Engineer: The target is the divalent-cation tolerance protein CutA from a Saprospiraceae bacterium: MIESRKILILYCPVPDEEIALQLGSKLVHLRLAACTQYWPVTSQFFWEGQAQKEGEYILWVKTFVELGMRAQNFLTENHPYRTACILTLHASVNEAYYSWMKTELGE

The starting nanobody, numbered sequentially along its chain, is: QVQLQESGGGLVQPGGSLRLSCAASGSIARFKLLGWYRQPPGKQREWVATILGSGLTLYADSVKGRFAISRDNAKNTVYLQMNDLKPEDTAVYYCNALEQRIRSWGQGTQVTVSS

Backbone model:
């Protein structure tokens, strides 16, 4: 049986690679995230009655629950969309990874 | 969509300075992303600098410490101050605005750095 420790993941679409890189890097340097990752996606949606197909990036933030509000506030304050999406996902990780995260975030 | 018009490009010697302006057809106060891109000769367009609604400024590594982006909401204008210019900064410079998920681009202004 594997007991895993709980973490928080923020899933945040952003318009381009530069924003994903820069905001992700700032979260790590501010010690609000242990690791950030990003990858390209294609999003489909309606905007002003017209179907859209746009390239975006997903910014993936791994942090602790205790840091979640601060990390979310940082993304909200600096997000380039007027209506940004920041999904909060609860996850469990293996103990070794959890311990590494505690070391990096100064706990 | 907002209409954007760049100006202030030209020929400058290496080590020189230039200030680009980008005039908007309407208010820029609500835009949460304004930026500059450039397209060097024979290359793809590349990111240069961004200013976010919070005031946070972001720069490509190649221009950090030499370029400064700013905005003047009263004049509906975005600026790019370029110092210590190098031949590799030669490009057509474009300003860009993001309205929600829709980008508006200017027509570009040529910057040439040559001795």
């Amino acid at each position: 049986m594997i007991e895993s420790r709980k973490i928080l993941i923020l899933y945040c679409p952003v318009p381009d690679e530069e924003i994903a890189l820069q905001l992700g890097s700032k979260l790590v340097h501010l010690r609000l995230a242990a690791c950030t990752q990003y990858w390209p996606v294609t999003s489909q949606f309606f905007w002003e009655g017209q179907a859209q197909k746009e390239g975006e990036y997903i910014l993936w933030v791994k942090t602790f629950v205790e840091l979640g509000m601060r990390a979310q506030n940082f993304l909200t304050e600096n997000h380039p969309y007027r209506t940004a999406c920041i999904l909060t996902l609860h996850a469990s990780v293996n103990e070794a990874y959890y311990s590494w995260m505690k070391t990096e975030l100064g706990e | 969509q907002v209409q954007l018009q760049e100006s202030g490009g030209g020929l400058v010697q290496p080590g020189g300075s230039l200030r680009l302006s980008c005039a908007a057809s309407g208010s820029i106060a609500r835009f949460k992303l304004l930026g500059w891109y450039r397209q060097p000769p024979g290359k793809q367009r590349e990111w240069v600098a961004t200013i976010l609604g919070s005031g946070l400024t972001l720069y490509a590594d190649s221009v950090k410490g030499r370029f400064a982006i700013s905005r003047d909401n009263a004049k509906n204008t975005v600026y790019l101050q370029m110092n210590d210019l190098k031949p590799e900064d030669t490009a057509v410079y474009y300003c860009n605005a993001l309205e929600q998920r829709i980008r508006s681009w200017g027509q570009g202004t040529q910057v040439t750095v040559s001795s």

Analyst: All structures and binding outcomes here are computer predictions, not measurements.

Engineer: Do tyrosine in place of Lys32 in the binder's CDR1 and glycine in place of Ser54 in CDR2 undermine what the starting design does well?

Analyst: Yes, predicted binding falls sharply. Originally, Lys32 lies against the target's Pro80 and Arg82, and Ser54 hydrogen-bonds to its Asn78. Glycine has no hydroxyl to make that bond, but this candidate has no reliable placement on the target, so its own contacts are unknown.

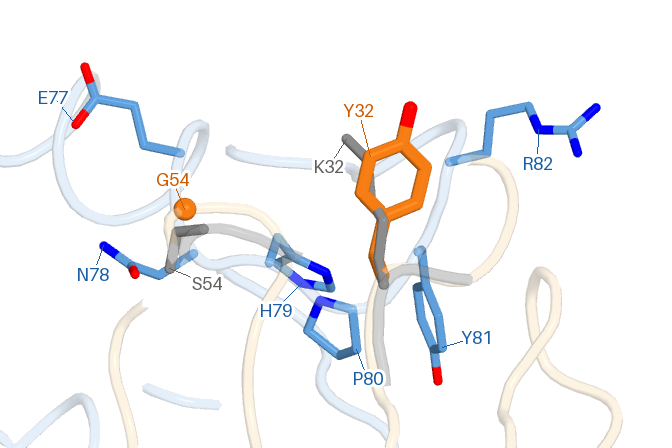
Tyrosine in place of Lys32 and glycine in place of Ser54 near the target's Asn78, Pro80 and Arg82, with old side chains gray, new ones orange and target residues blue. These views use one predicted model apiece and draw its polar contacts as dashes; only those that persist from model to model count as bonds in the text.

Engineer: If I introduce asparagine in place of Arg101 and lysine in place of Arg103, both in CDR3, does binding go down?

Analyst: Yes, it is predicted to drop. Asn101 still touches the target's Phe45 and Tyr81 but lacks arginine's salt bridge to Glu56. Lys103 preserves the bridge to the target's Asp16, and the binder's Lys32 gains backbone hydrogen bonds to His79 and Tyr81. Position 101 giving up an interaction with no replacement may be the cost, though the lysine could contribute.

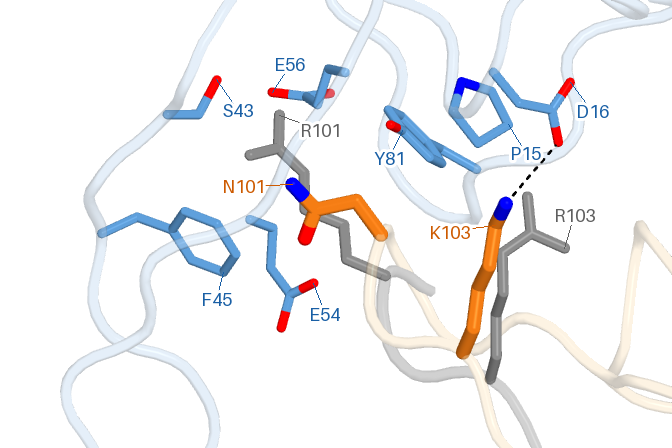
Asparagine in place of Arg101 and lysine in place of Arg103, with the target's Asp16, Phe45, Glu56 and Tyr81.

Engineer: Would glutamine in place of Lys32 and isoleucine in place of Leu33 be worth keeping?

Analyst: No, modelled binding declines steeply. Leu33 normally sits against the target's Ile19 and Pro80, a nonpolar patch. Isoleucine branches closer to the backbone and might fit differently, while glutamine removes a charge. The predicted arrangement is too uncertain to show which matters.

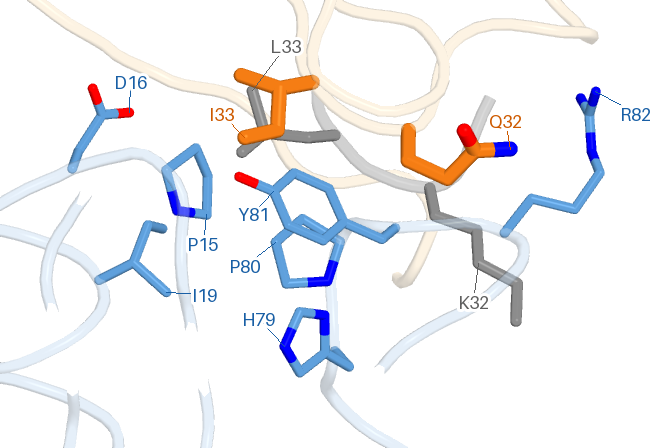
Glutamine in place of Lys32 and isoleucine in place of Leu33, near the target's Ile19, Pro80 and Arg82.

Engineer: Describe how a candidate with lysine in place of Leu52 and tyrosine in place of Leu56 binds.

Analyst: It is expected to bind far more weakly than the start. These CDR2 leucines rest on the target's Asn78 and Lys26, respectively. No dependable complex emerges, so I can only infer that the added charge near the target's Lys26, the bulkier ring, or both fit poorly.

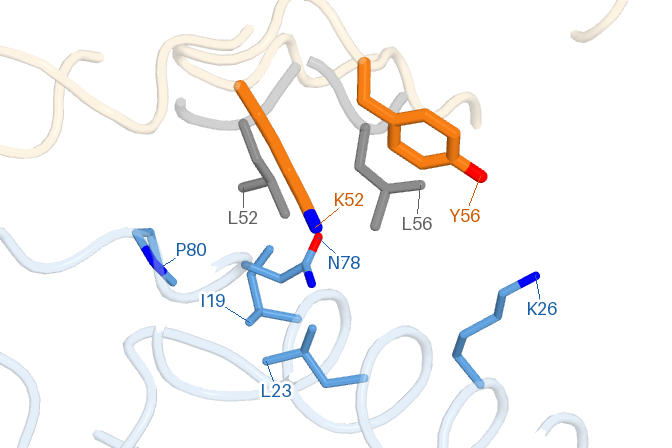
Lysine in place of Leu52 and tyrosine in place of Leu56, beside the target's Lys26 and Asn78.

Engineer: Evaluate asparagine in place of Leu33 together with phenylalanine in place of Tyr59, in CDR2.

Analyst: The pair is predicted to underperform the start. Asn33 keeps the target's Pro80 but loses Ile19, while position 59 only grazes the target's Gln22 with either ring. The binder's Glu99 picks up contact with the target's Trp47. A polar amide on a nonpolar patch seems the likelier problem.

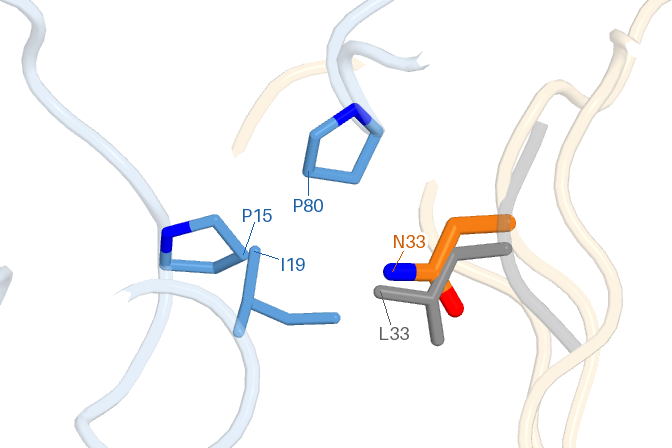
Asparagine in place of Leu33, with the target's Pro15, Ile19 and Pro80.

Engineer: If we put tyrosine in place of Lys32 and phenylalanine in place of Leu58, in CDR2, do we lose affinity?

Analyst: Yes, computed affinity falls. Tyr32 adds the target's Tyr81 to the existing Pro80 and Arg82 contacts. Phe58 retains leucine's contacts with the target's Gln22 and Lys26 and also reaches Ile19. Both rings touch more of the target, so the contacts don't explain the decline.

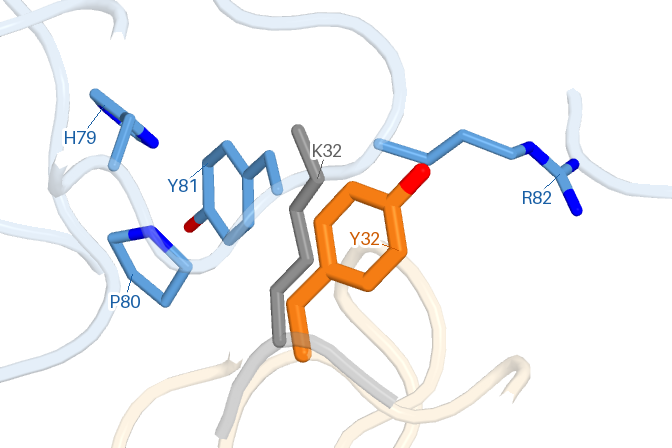
Tyrosine in place of Lys32, with the target's Pro80, Tyr81 and Arg82.

Engineer: Do threonine in place of Leu58 and phenylalanine in place of Tyr59 undermine the starting design?

Analyst: Yes, severely in the prediction. The candidate finds no convincing position on the target. Threonine is shorter and more polar than leucine, so it may cover the target's Gln22 and Lys26 poorly, though the substitution at 59 cannot be cleared.

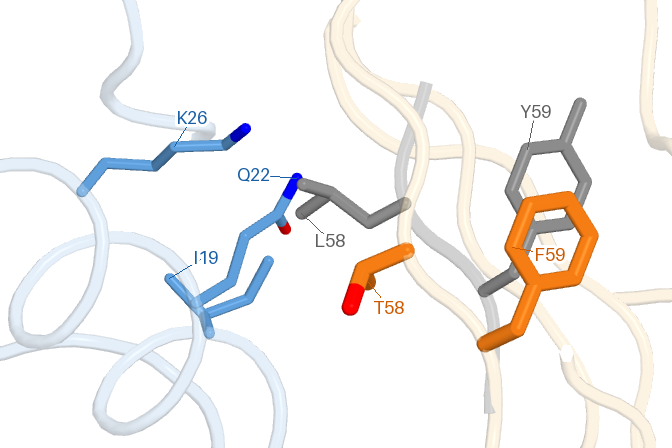
Threonine in place of Leu58 and phenylalanine in place of Tyr59, near the target's Ile19, Gln22 and Lys26.

Engineer: With phenylalanine in place of Leu98 and asparagine in place of Arg103, both in CDR3, does binding go down?

Analyst: Yes, predicted binding drops a long way. Leu98 nestles among the target's Pro15, Pro80 and Tyr81, where a ring might be cramped, and neutral asparagine cannot form a salt bridge with Asp16. Both explanations are tentative because the modelled complex is unreliable.

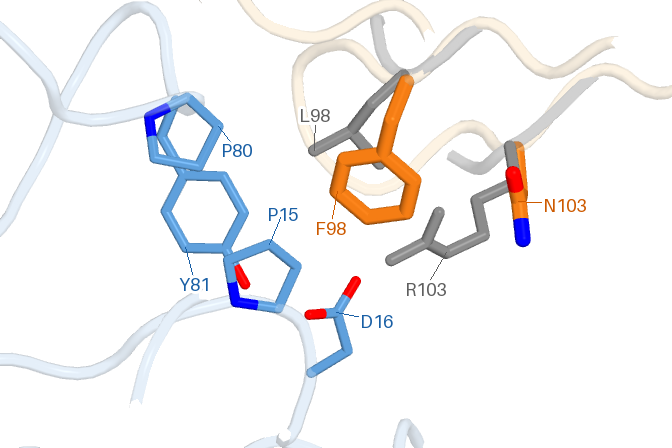
Phenylalanine in place of Leu98 and asparagine in place of Arg103, laid onto the earlier design's pose near the target's Pro15, Asp16, Pro80 and Tyr81.

Engineer: Would histidine in place of Gln100 and tyrosine in place of Arg103, both in CDR3, be worth keeping?

Analyst: Yes, predicted binding improves, making this the best design so far. His100 stays against the target's Trp47 but gives up glutamine's hydrogen bonds to the backbone of Arg82 and Thr83. Tyr103 trades the salt bridge with the target's Asp16 for a hydrogen bond and leans on Pro15. The binder's Ile102 loses the target's Trp47. Ring packing may outweigh these losses, but neither substitution earns the credit alone.

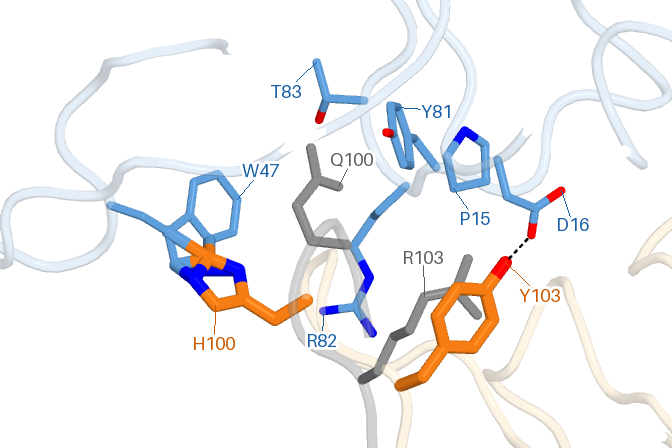
Histidine in place of Gln100 and tyrosine in place of Arg103, with the target's Pro15, Asp16, Trp47, Arg82 and Thr83.

Engineer: Building on that, how does a candidate with tryptophan in place of Lys32 and leucine in place of His100 bind?

Analyst: Much more weakly, by prediction. Trp32 touches the target's Pro80 and Arg82 but lacks the hydrogen bond that Lys32 makes to the Tyr81 backbone in this design. Leu100 keeps the target's Trp47 and adds Arg82. Elsewhere, the binder's Ser54 loses Glu77 and its Leu98 loses Pro80, suggesting a disturbed fit beyond the substituted sites.

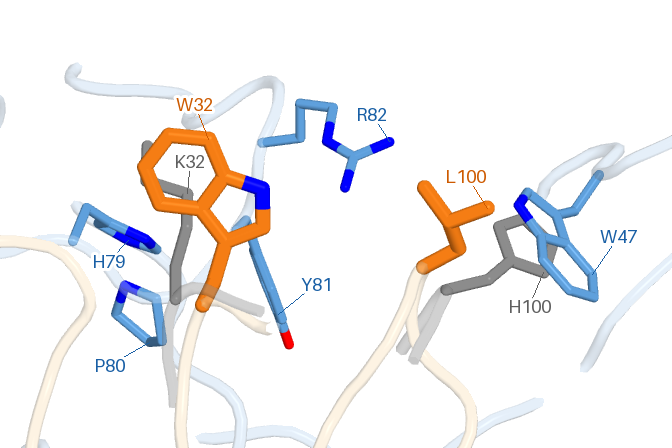
Tryptophan in place of Lys32 and leucine in place of His100, with the target's Trp47, Pro80, Tyr81 and Arg82.

Engineer: Evaluate lysine in place of Tyr59 with phenylalanine in place of Leu98.

Analyst: They are expected to underperform the best design so far by a wide margin. Lys59 makes no lasting contact, while Phe98 meets the same target residues as leucine. The binder's His100 loses the target's Trp47, although its Leu56 gains Phe74 and its Arg101 gains a salt bridge to Glu54. The ring may shift CDR3, but the contacts leave so large a loss unexplained.

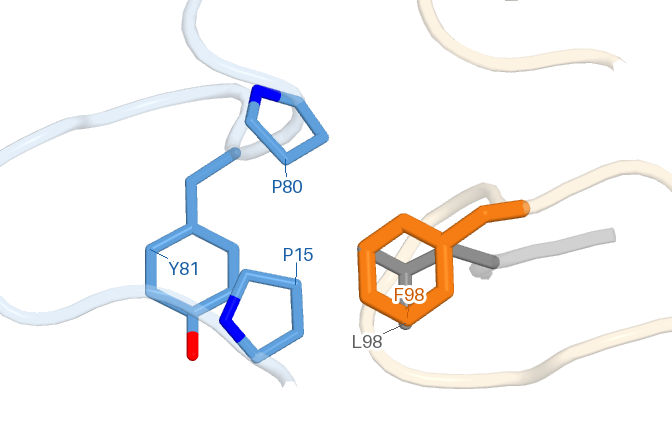
Phenylalanine in place of Leu98, among the target's Pro15, Pro80 and Tyr81.

Engineer: If we put tyrosine in place of Leu98 and arginine in place of Tyr103, do we lose affinity?

Analyst: Yes, predicted affinity falls heavily. Tyr98 holds the target's Pro15 but loses Pro80 and Tyr81. Arg103 swaps tyrosine's contacts for the original salt bridge to Asp16. The binder's Leu56 and Arg101 gain packing against the target's Phe74 and Glu56, respectively. Given the phenylalanine candidates, I suspect an aromatic ring fits badly at 98.

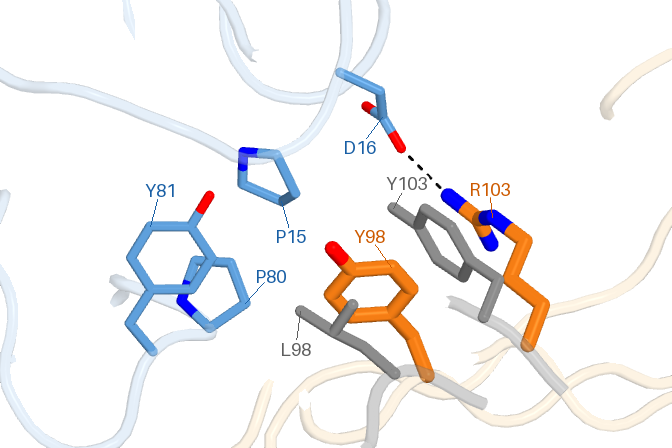
Tyrosine in place of Leu98 and arginine in place of Tyr103, with the target's Pro15, Asp16, Pro80 and Tyr81.

Engineer: Do proline in place of Arg101 and arginine in place of Tyr103 undermine the best design so far?

Analyst: No, they build on its predicted binding, and both are carried forward. Pro101 keeps the target's Phe45 and exchanges Tyr81 and the Glu56 salt bridge for Trp47 and Gln52. Arg103 again pairs with Asp16. The binder's His100 leaves the target's Trp47 and hydrogen-bonds to Glu54, its Glu99 forms a salt bridge with Arg82, and its framework Tyr37 hydrogen-bonds to Glu18, though Leu98 loses Pro80. Proline restricts the backbone and may set CDR3 in a better shape, but its effect is not isolated.

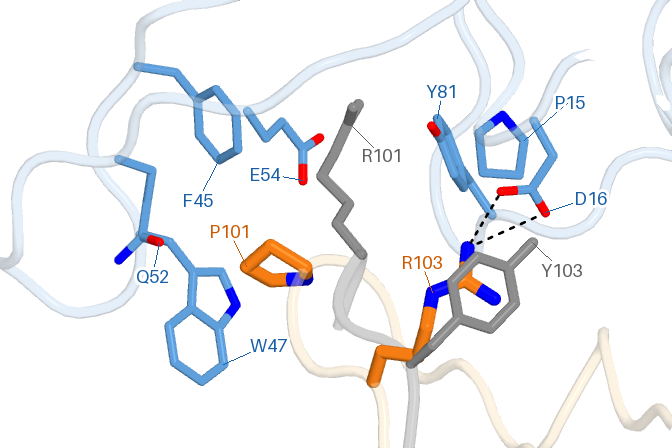
Proline in place of Arg101 and arginine in place of Tyr103, with the target's Asp16, Phe45, Trp47 and Gln52.

Engineer: If I now introduce glutamine in place of His100 and leucine in place of Pro101, does binding go down?

Analyst: Yes, modelled binding drops sharply. Gln100 keeps the target's Tyr81 but trades Phe45 and the Glu54 hydrogen bond for Trp47 and a bond to the Thr83 backbone. Leu101 keeps Phe45 and moves from Trp47 and Gln52 to Glu56 and Tyr81. The binder also loses contacts from Tyr37 to Glu18, from its own Trp47 to Gln22, and from Leu56 to Asn78. Histidine and proline may together support the wider fit.

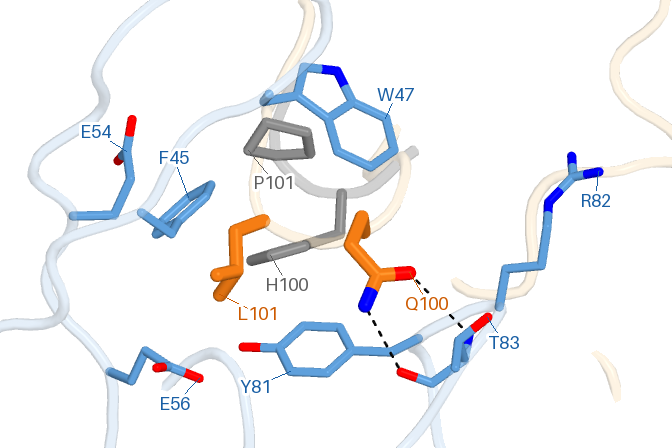
Glutamine in place of His100 and leucine in place of Pro101, with the target's Phe45, Trp47, Glu54, Glu56, Tyr81 and Thr83.

Engineer: Would leucine in place of Arg30, in CDR1, and aspartate in place of Glu99, in CDR3, be worth keeping?

Analyst: Yes, computed binding improves, and this becomes the best design so far. The binder's Arg30 puts a positive charge close to the target's Arg82, whereas neutral Leu30 merely brushes it. Asp99 maintains the salt bridge to that same arginine with a shorter side chain. Relief of repulsion is a plausible reason, though aspartate may help too.

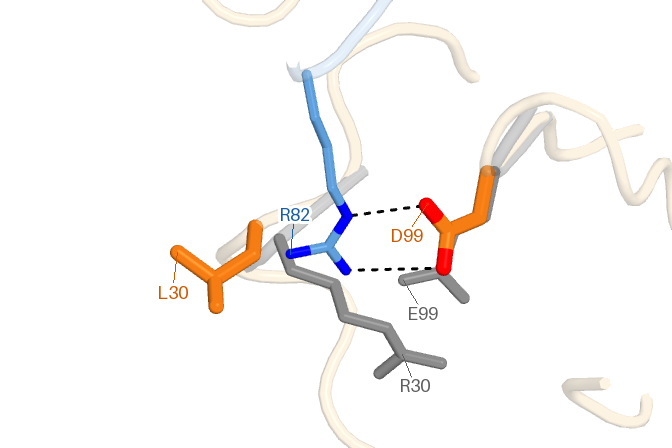
Leucine in place of Arg30 and aspartate in place of Glu99, beside the target's Arg82.

Engineer: Describe how a candidate with phenylalanine in place of Leu33 and serine in place of Arg103 binds.

Analyst: It is predicted to bind far more weakly than the best design so far. Phenylalanine may crowd the target's Ile19 and Pro80, and serine cannot reproduce the salt bridge to Asp16. With no trustworthy binding geometry, the causes stay uncertain.

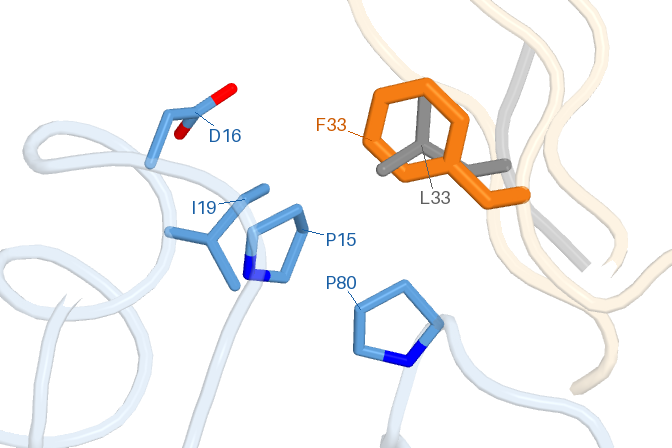
Phenylalanine in place of Leu33 and serine in place of Arg103, near the target's Asp16, Ile19 and Pro80.

Engineer: Which design is best overall?

Analyst: The one that differs from the start by Leu30, Asp99, His100 and Pro101. Its interface is confidently modelled, and its predicted binding is far better than the start's. Its sequence is: QVQLQESGGGLVQPGGSLRLSCAASGSIALFKLLGWYRQPPGKQREWVATILGSGLTLYADSVKGRFAISRDNAKNTVYLQMNDLKPEDTAVYYCNALDHPIRSWGQGTQVTVSS

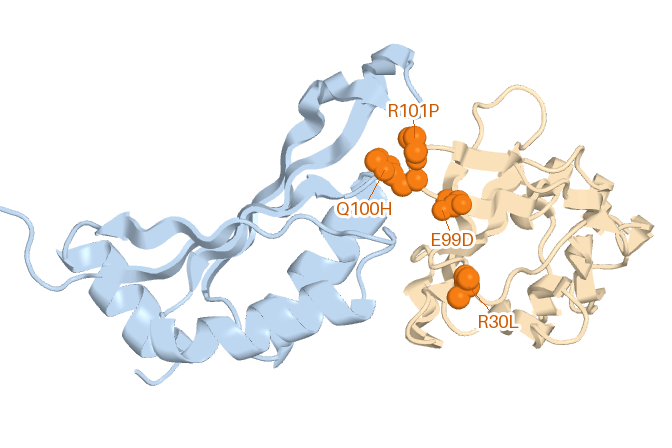
The whole final complex, with the target pale blue, the binder pale orange and side chains that differ from the start as orange spheres.

Engineer: What does this target want from a binder?

Analyst: The predictions favor leucine at binder positions 33 and 98, against the target's Ile19, Pro80, Pro15 and Tyr81, and at 52, 56 and 58, along Asn78, Lys26 and Gln22. They favor keeping Lys32 beside the target's Pro80 and Arg82, and Ser54's hydroxyl for Asn78. The framework contributes Tyr37 and Trp47 around the target's Glu18.

In CDR3, they favor an acid at 99 for the target's Arg82, histidine at 100 for Glu54, Phe45 and Tyr81, and proline at 101 against Phe45 and Trp47. Position 103 suits a long partner for the target's Asp16, such as arginine or tyrosine.

Since the substitutions come in pairs, each preference is an inference. The predictions argue against positive charge at 30, aromatic rings at 32 or 98, short polar residues at 103, and replacing the interface leucines with bulkier or more polar side chains.